Mutating an antibody Fv against bacterial ADP-ribosylation/crystallin J1

The starting design is an antibody Fv with these heavy and light chains: VH: QVQLVQSGAEVKKPGASVKVSCKASGYTFTDFIMNWVRQAPGQGLEWMGDIVADGGTTQYDKKFQGRVTMTRDTSISTAYMELSRLRSDDTAVYYCARVDVMDGPGHGMDVWGQGTTVTVSS VL: DIQMTQSPSFLSASVGDRVTITCRASQGDIRGLAWYQQKPEKAPKRLIYAVSNLASGVPSRFSGSGSGTEFTLTISSLQPEDFATYYCQQYSGGTWTFGQGTKLEIK

Its target is ADP-ribosylation/crystallin J1, possibly a single domain of the full protein: MRHDSATTLLYRPVNQAELDLIAASGWLEFPPRLPEQPFFYPVLNEQYAAQIARDWNVPYYGVGYVLRFAVDADYADTFPVQNVGNREHNELWVPAEELAEFNRHIVGQIEVISIFNAE

Predicted starting complex, target first:
Amino acid sequence: MRHDSATTLLYRPVNQAELDLIAASGWLEFPPRLPEQPFFYPVLNEQYAAQIARDWNVPYYGVGYVLRFAVDADYADTFPVQNVGNREHNELWVPAEELAEFNRHIVGQIEVISIFNAE
Amino acid sequence: QVQLVQSGAEVKKPGASVKVSCKASGYTFTDFIMNWVRQAPGQGLEWMGDIVADGGTTQYDKKFQGRVTMTRDTSISTAYMELSRLRSDDTAVYYCARVDVMDGPGHGMDVWGQGTTVTVSS
Amino acid sequence: DIQMTQSPSFLSASVGDRVTITCRASQGDIRGLAWYQQKPEKAPKRLIYAVSNLASGVPSRFSGSGSGTEFTLTISSLQPEDFATYYCQQYSGGTWTFGQGTKLEIK
């Protein structure tokens, strides 16, 4: 599609269980949060997502995936950017109750761009 | 309402083992990672390792690798930490603390057990 | 592993003072910077998570800031119940690391 109002690329590191749910959606949406999880945390940097997948998901789950997806930029800008470490560690904090609407703003499909395995 | 309740104080001799329990209530046990942190008298906090409640995958700090075993029983929402071949410098308070499994490392350890004093003396 | 160094190790202050505690990382690749308060013979209590977010039930006089390798906990007006030991914490490389602690005593 040509310029259809700017999009922002976002990333999410996931384990196999979350990946399977995303695949079951036809690669269109992220699953709802658990009751104890007040936010959904897409990240703004591919290298940060890869770091989480490699350093968090692989040790705990044996495998980690980095997903990439596009979201309407004006919509994404409504969420605060939170830095959770060094200057590259930026993520959006999307309230769990807004995740269904967030999914409607995803443009195209959610893509697997990296896979990390235990070794 | 979320609580982590640990087993009582232990006195051990060098060379023995200790197994500390941490019973969770008020939340879905399998949605979290259980961490173990110890604190020697007058010292700071020291992370020992953790266990994913769902599936039982563990990570141990290199200092404790080979001496520590972390397990859990999901039917009673209880995590365990066993430390073997005890030495006098293992005298410490041992804490369990939970971390959310789904959100990466951003939130730290939100709920802590009350601590279990382990004294190792000859 | 990344080391976390707090300064000062000891701090003496009066009720009403503004207090700042600094935590420095040995490398800039840390995440999940949190601050904990521990009173004698009690478990630590989380004050701040994700660098600057106040944990539920924590008074607004506590705040966190920083990025990269340097992070701060600030108590804007010290209260009698704030005399405790404070720890920073980070996650990197599959491990959690605490700072060595800062003991805050009444002057």

Every structure and outcome here reflects a computed view of the interface, and none is a laboratory measurement. Numbering runs sequentially along each chain rather than by an antibody scheme, and "heavy" or "light" marks a residue as the antibody's.

At the start, CDR-H2 gathers around target Tyr60, while both CDR3 loops lie against target Trp56. CDR-H3 also reaches target Gln37 and Tyr41, and heavy Asp103 forms a salt bridge with target Arg33. CDR-H1 sits by target Leu34 and Glu36. The light chain covers target Gln51, Trp93 and the loop from Val84 to His89. Each mutant is made from, and compared with, the best design so far, which I call the working design.

1. Heavy Met102 to Asn leaves predicted binding about the same. Both side chains rest against target Gln37 from CDR-H3, so this contact seems to tolerate a shorter, polar residue. The working design keeps Met.

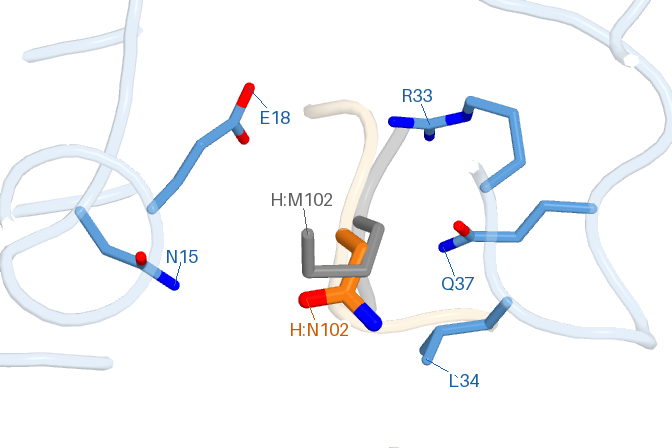
Heavy Met102 to Asn, with the old side chain in gray, the new one in orange, and target residues including Glu18 and Gln37 in blue. These views use one predicted model apiece and draw its polar contacts as dashes; the text follows the consensus of the predictions, so the two can differ.

2. Heavy Asp50 to Tyr together with heavy Val52 to Tyr is predicted to impair binding. Both original CDR-H2 residues touch target Tyr60, and the Asp hydrogen bonds to it. The mutant cannot be placed reliably on the target. Added aromatic rings may crowd a site suited to short side chains, but neither mutation can be blamed alone, and both are dropped.

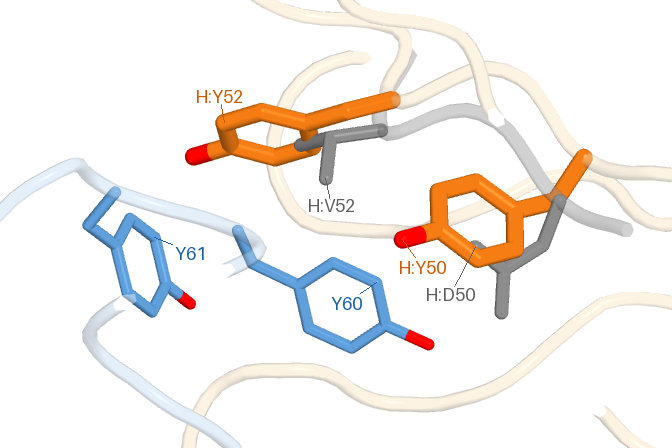
Heavy Asp50 to Tyr and heavy Val52 to Tyr, beside target Tyr60 and Tyr61.

3. Light Asn53 to Lys is predicted to be neutral. The longer CDR-L2 side chain stays on target Trp93 and also reaches target Phe39. Meanwhile, light Tyr49 leaves target Trp93 and light Ala50 leaves target Val84, which may offset the addition. Asn stays.

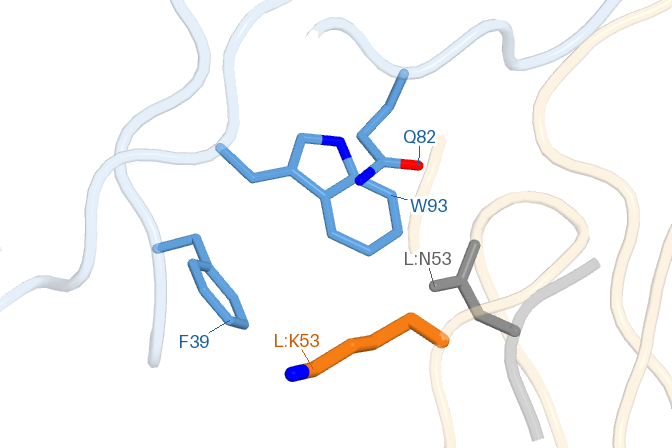
Light Asn53 to Lys, with target Phe39, Gln82 and Trp93.

4. Heavy Gly106 to Arg gives a large predicted gain. The CDR-H3 glycine has no consistent partner, whereas Arg lies against target Tyr41 and Glu91 and forms a salt bridge with the latter. Arg plausibly suits this spot because its long chain supplies packing and delivers a positive charge to the carboxylate. Elsewhere, heavy Met102 picks up target Glu18, while light Tyr49 and Ala50 lose the same contacts as in the previous mutant. This becomes the working design.

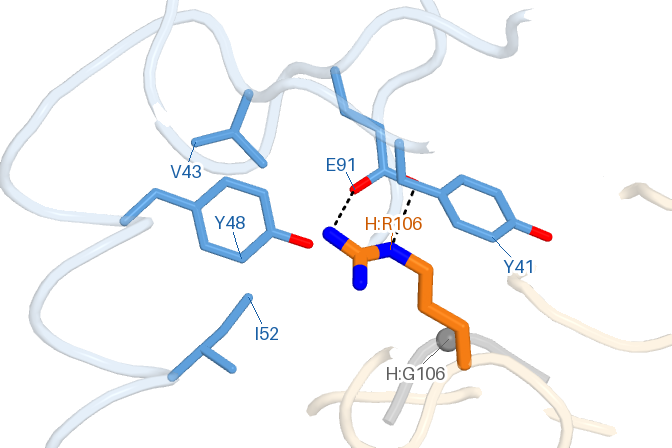
Heavy Gly106 to Arg, among target residues including Tyr41, Ile52 and Glu91.

5. Heavy Asp103 to Leu is predicted to diminish binding sharply. In the working design, this CDR-H3 Asp forms salt bridges with target Arg12 and Arg33 and leans on target Tyr41. Leu has a similar branched shape but no charge to offer the arginines. That is the likely cause, although the mutant yields no dependable bound structure to check. Asp is retained.

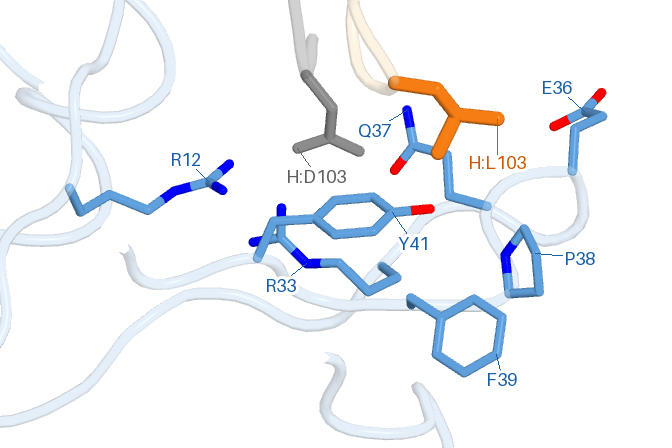
Heavy Asp103 to Leu, near target Arg12, Arg33 and Tyr41.

6. With heavy Gly104 to Arg, the result is a predicted loss. This CDR-H3 glycine only grazes target Ile52 and Trp56, while Arg packs against target Ile52 and pairs with target Glu91. Backbone hydrogen bonds appear elsewhere, to target Tyr61, Val84 and His89, and heavy Met102 loses target Glu18. These mostly added contacts do not explain the result. Perhaps the loop needs glycine's flexibility, or the new Arg competes with heavy Arg106 for the same carboxylate. Gly stays.

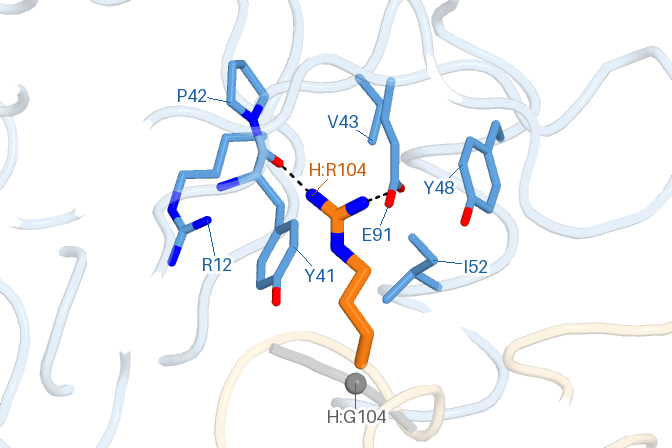
Heavy Gly104 to Arg, with target residues including Tyr41, Ile52 and Glu91.

7. Changing heavy Arg106 to Ile is predicted to impair binding. Ile still touches target Tyr41 and adds target Val84, and the light chain recovers contacts with target Val84 and Trp93. However, the salt bridge to target Glu91 is gone, which suggests that hydrophobic packing cannot replace the charge pair here. The working design keeps Arg.

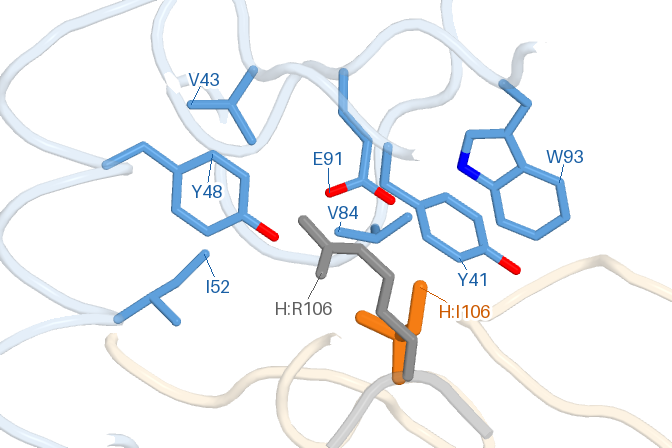
Heavy Arg106 to Ile, near target Tyr41, Val84 and Glu91.

8. Light Gly28 to Asn makes no appreciable difference to predicted binding. In CDR-L1, a glancing contact with target Asn86 becomes a backbone hydrogen bond, and light Arg31 gains a salt bridge to target Asp55. Such polar contacts may only repay the cost of displacing water. The mutation is not carried forward.

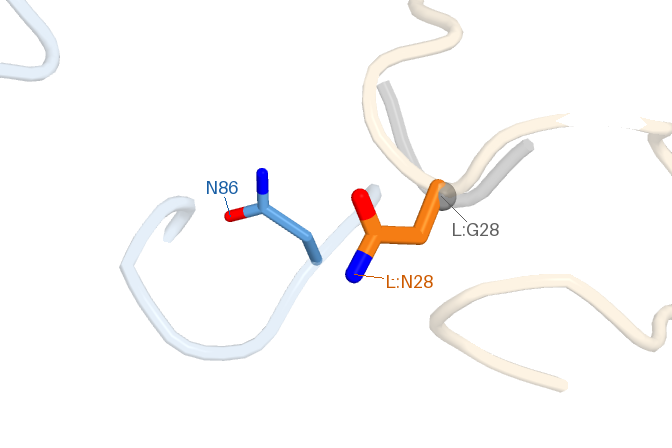
Light Gly28 to Asn, next to target Asn86.

9. Pairing heavy Gln59 to Trp with light Gly28 to Thr produces a predicted loss. The CDR-H2 Gln hydrogen bonds to target Tyr60 and lies against it, whereas Trp rests on target Pro59 instead. The light-chain Thr, like Gly, hardly meets target Asn86, and heavy Asp31 loses target Leu34. A looser hold on target Tyr60 is a plausible cause, though the pair does not isolate it. Neither mutation is kept.

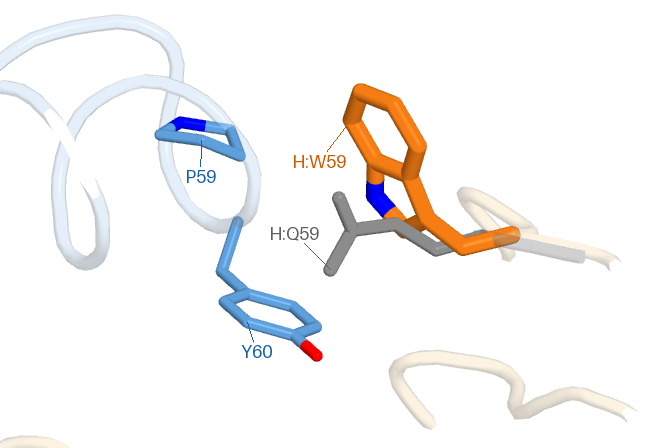
Heavy Gln59 to Trp, with target Pro59 and Tyr60.

10. Heavy Tyr27 to Trp plus heavy Thr57 to Asp is predicted to diminish binding. In CDR-H1, either aromatic residue only skims target Glu36. In CDR-H2, Asp gives up Thr's faint contact with target Pro59 and Tyr60, and heavy Gln59 stops packing against that tyrosine. This again hints at the importance of target Tyr60, but the contact changes are small and the two effects cannot be separated. Both mutations are set aside.

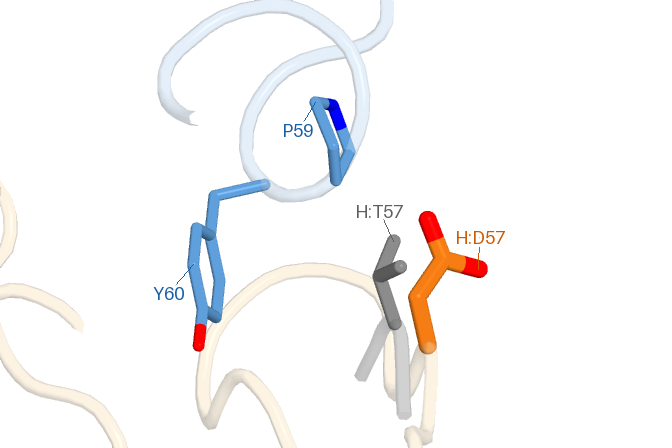
Heavy Thr57 to Asp, with target Pro59 and Tyr60.

11. Heavy Asp103 to Arg combined with light Ile30 to Leu brings a large predicted loss. The first puts a positive charge where Asp pairs with target Arg12 and Arg33. The second is a conservative CDR-L1 change at the fringe of target Gly85 and His89. The mutant's placement is too uncertain to read new contacts. Losing the acid is the likelier cause, given mutant 5, but the light mutation may contribute. The working design is unchanged.

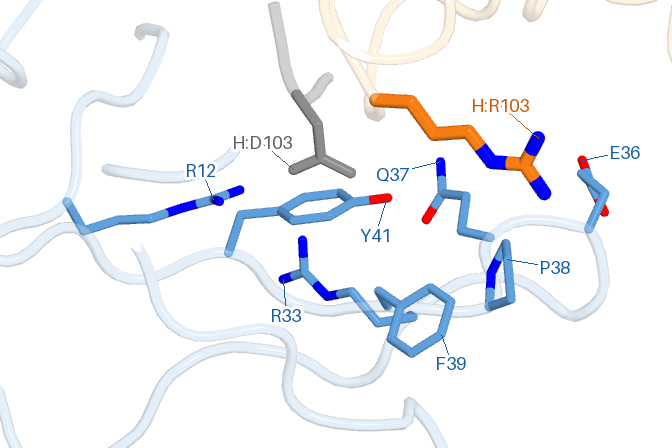
Heavy Asp103 to Arg, near target Arg12, Arg33 and Tyr41.

12. Heavy Gly55 to Asn is predicted to improve binding. The CDR-H2 glycine makes no lasting contact, while Asn hydrogen bonds to the backbone of target Tyr60. A short amide seems able to add this bond without disturbing its neighbors. It joins heavy Arg106 in the working design.

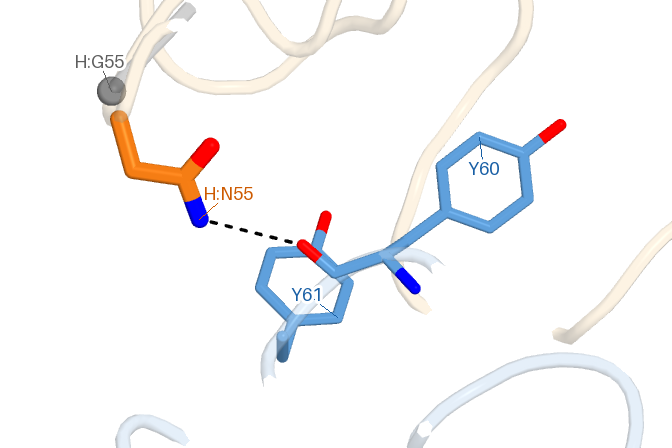
Heavy Gly55 to Asn, beside target Tyr60 and Tyr61.

13. Light Arg31 to Leu yields a predicted gain. This CDR-L1 position gives up a hydrogen bond to target Gln51, but still packs against target Gln51 and His89 and now meets target Tyr48. The hydrogen bond from light Asp29 to target Gln51 becomes a backbone one. A compact hydrophobic side chain probably suits these aromatic surroundings better than a long, charged one. Leu is carried forward.

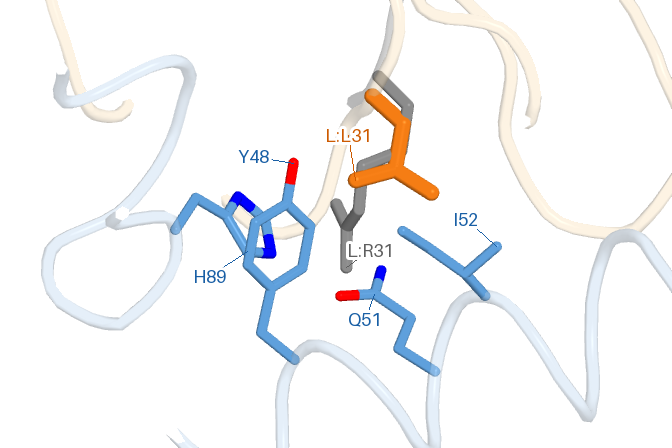
Light Arg31 to Leu, among target Tyr48, Gln51, Ile52 and His89.

14. Heavy Asp100 to Leu together with heavy Val101 to Ala is predicted to boost binding. In CDR-H3, Leu replaces Asp's hydrogen bond to target Gln37 with packing. That glutamine now hydrogen bonds to heavy Asp103 and loses touch with heavy Met102. Ala preserves Val's backbone hydrogen bond to target Trp56 and its contact with target Tyr61. The loop may settle better around target Gln37, but the credit belongs to the pair, and both are kept.

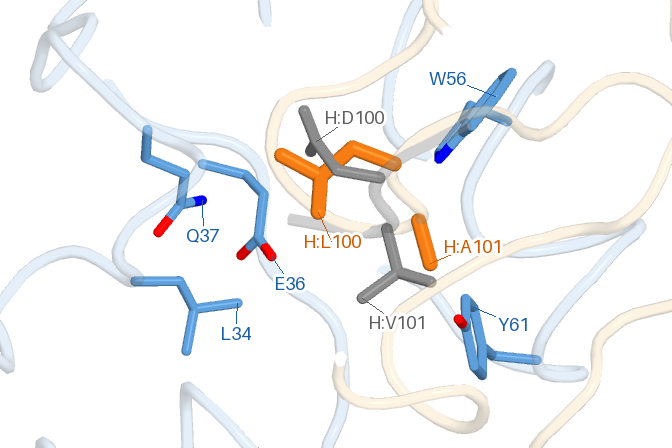
Heavy Asp100 to Leu and heavy Val101 to Ala, near target Gln37, Trp56 and Tyr61.

The best design overall is mutant 14, which carries heavy Asn55, Leu100, Ala101 and Arg106, plus light Leu31. It shows a large predicted gain over the start, and its interface is modelled with confidence.

Its sequences are: VH: QVQLVQSGAEVKKPGASVKVSCKASGYTFTDFIMNWVRQAPGQGLEWMGDIVADNGTTQYDKKFQGRVTMTRDTSISTAYMELSRLRSDDTAVYYCARVLAMDGPRHGMDVWGQGTTVTVSS VL: DIQMTQSPSFLSASVGDRVTITCRASQGDILGLAWYQQKPEKAPKRLIYAVSNLASGVPSRFSGSGSGTEFTLTISSLQPEDFATYYCQQYSGGTWTFGQGTKLEIK

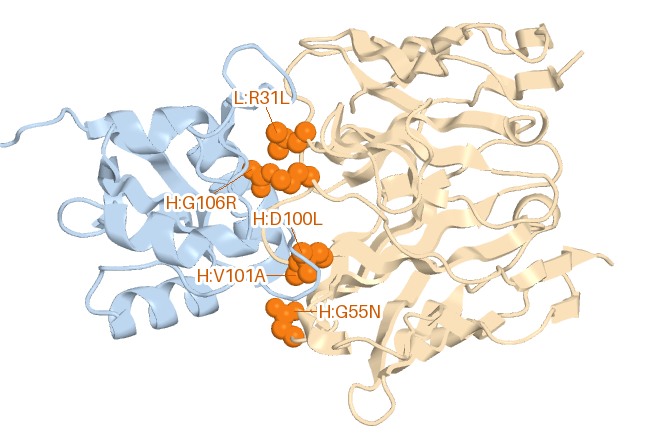
The whole final complex, with the target in pale blue, the antibody in pale orange, and side chains that differ from the start as orange spheres.

For this target, the predictions most strongly favor matched charges in CDR-H3: Asp at heavy 103 facing target Arg12 and Arg33, and Arg at heavy 106 facing target Glu91, both lying against target Tyr41. Around target Tyr60 they favor modestly sized residues that pack or hydrogen bond, namely heavy Asp50, Val52, Asn55, Thr57 and Gln59. Target Trp56 stays covered by heavy Ile33, Val99 and Pro105 and light Tyr91 and Trp96, although no mutant tests those positions. The predictions also favor hydrophobic Leu at light 31, and Leu with Ala at heavy 100 and 101 as a pair.

They disfavor removing the acid at heavy 103, trading the charge at heavy 106 for Ile, or adding another Arg at heavy 104. Bulky aromatics or an extra acid in CDR-H2 also look risky, though that evidence comes only from paired mutations. Extra contacts alone do not guarantee a predicted gain, as heavy 104 and light 28 show.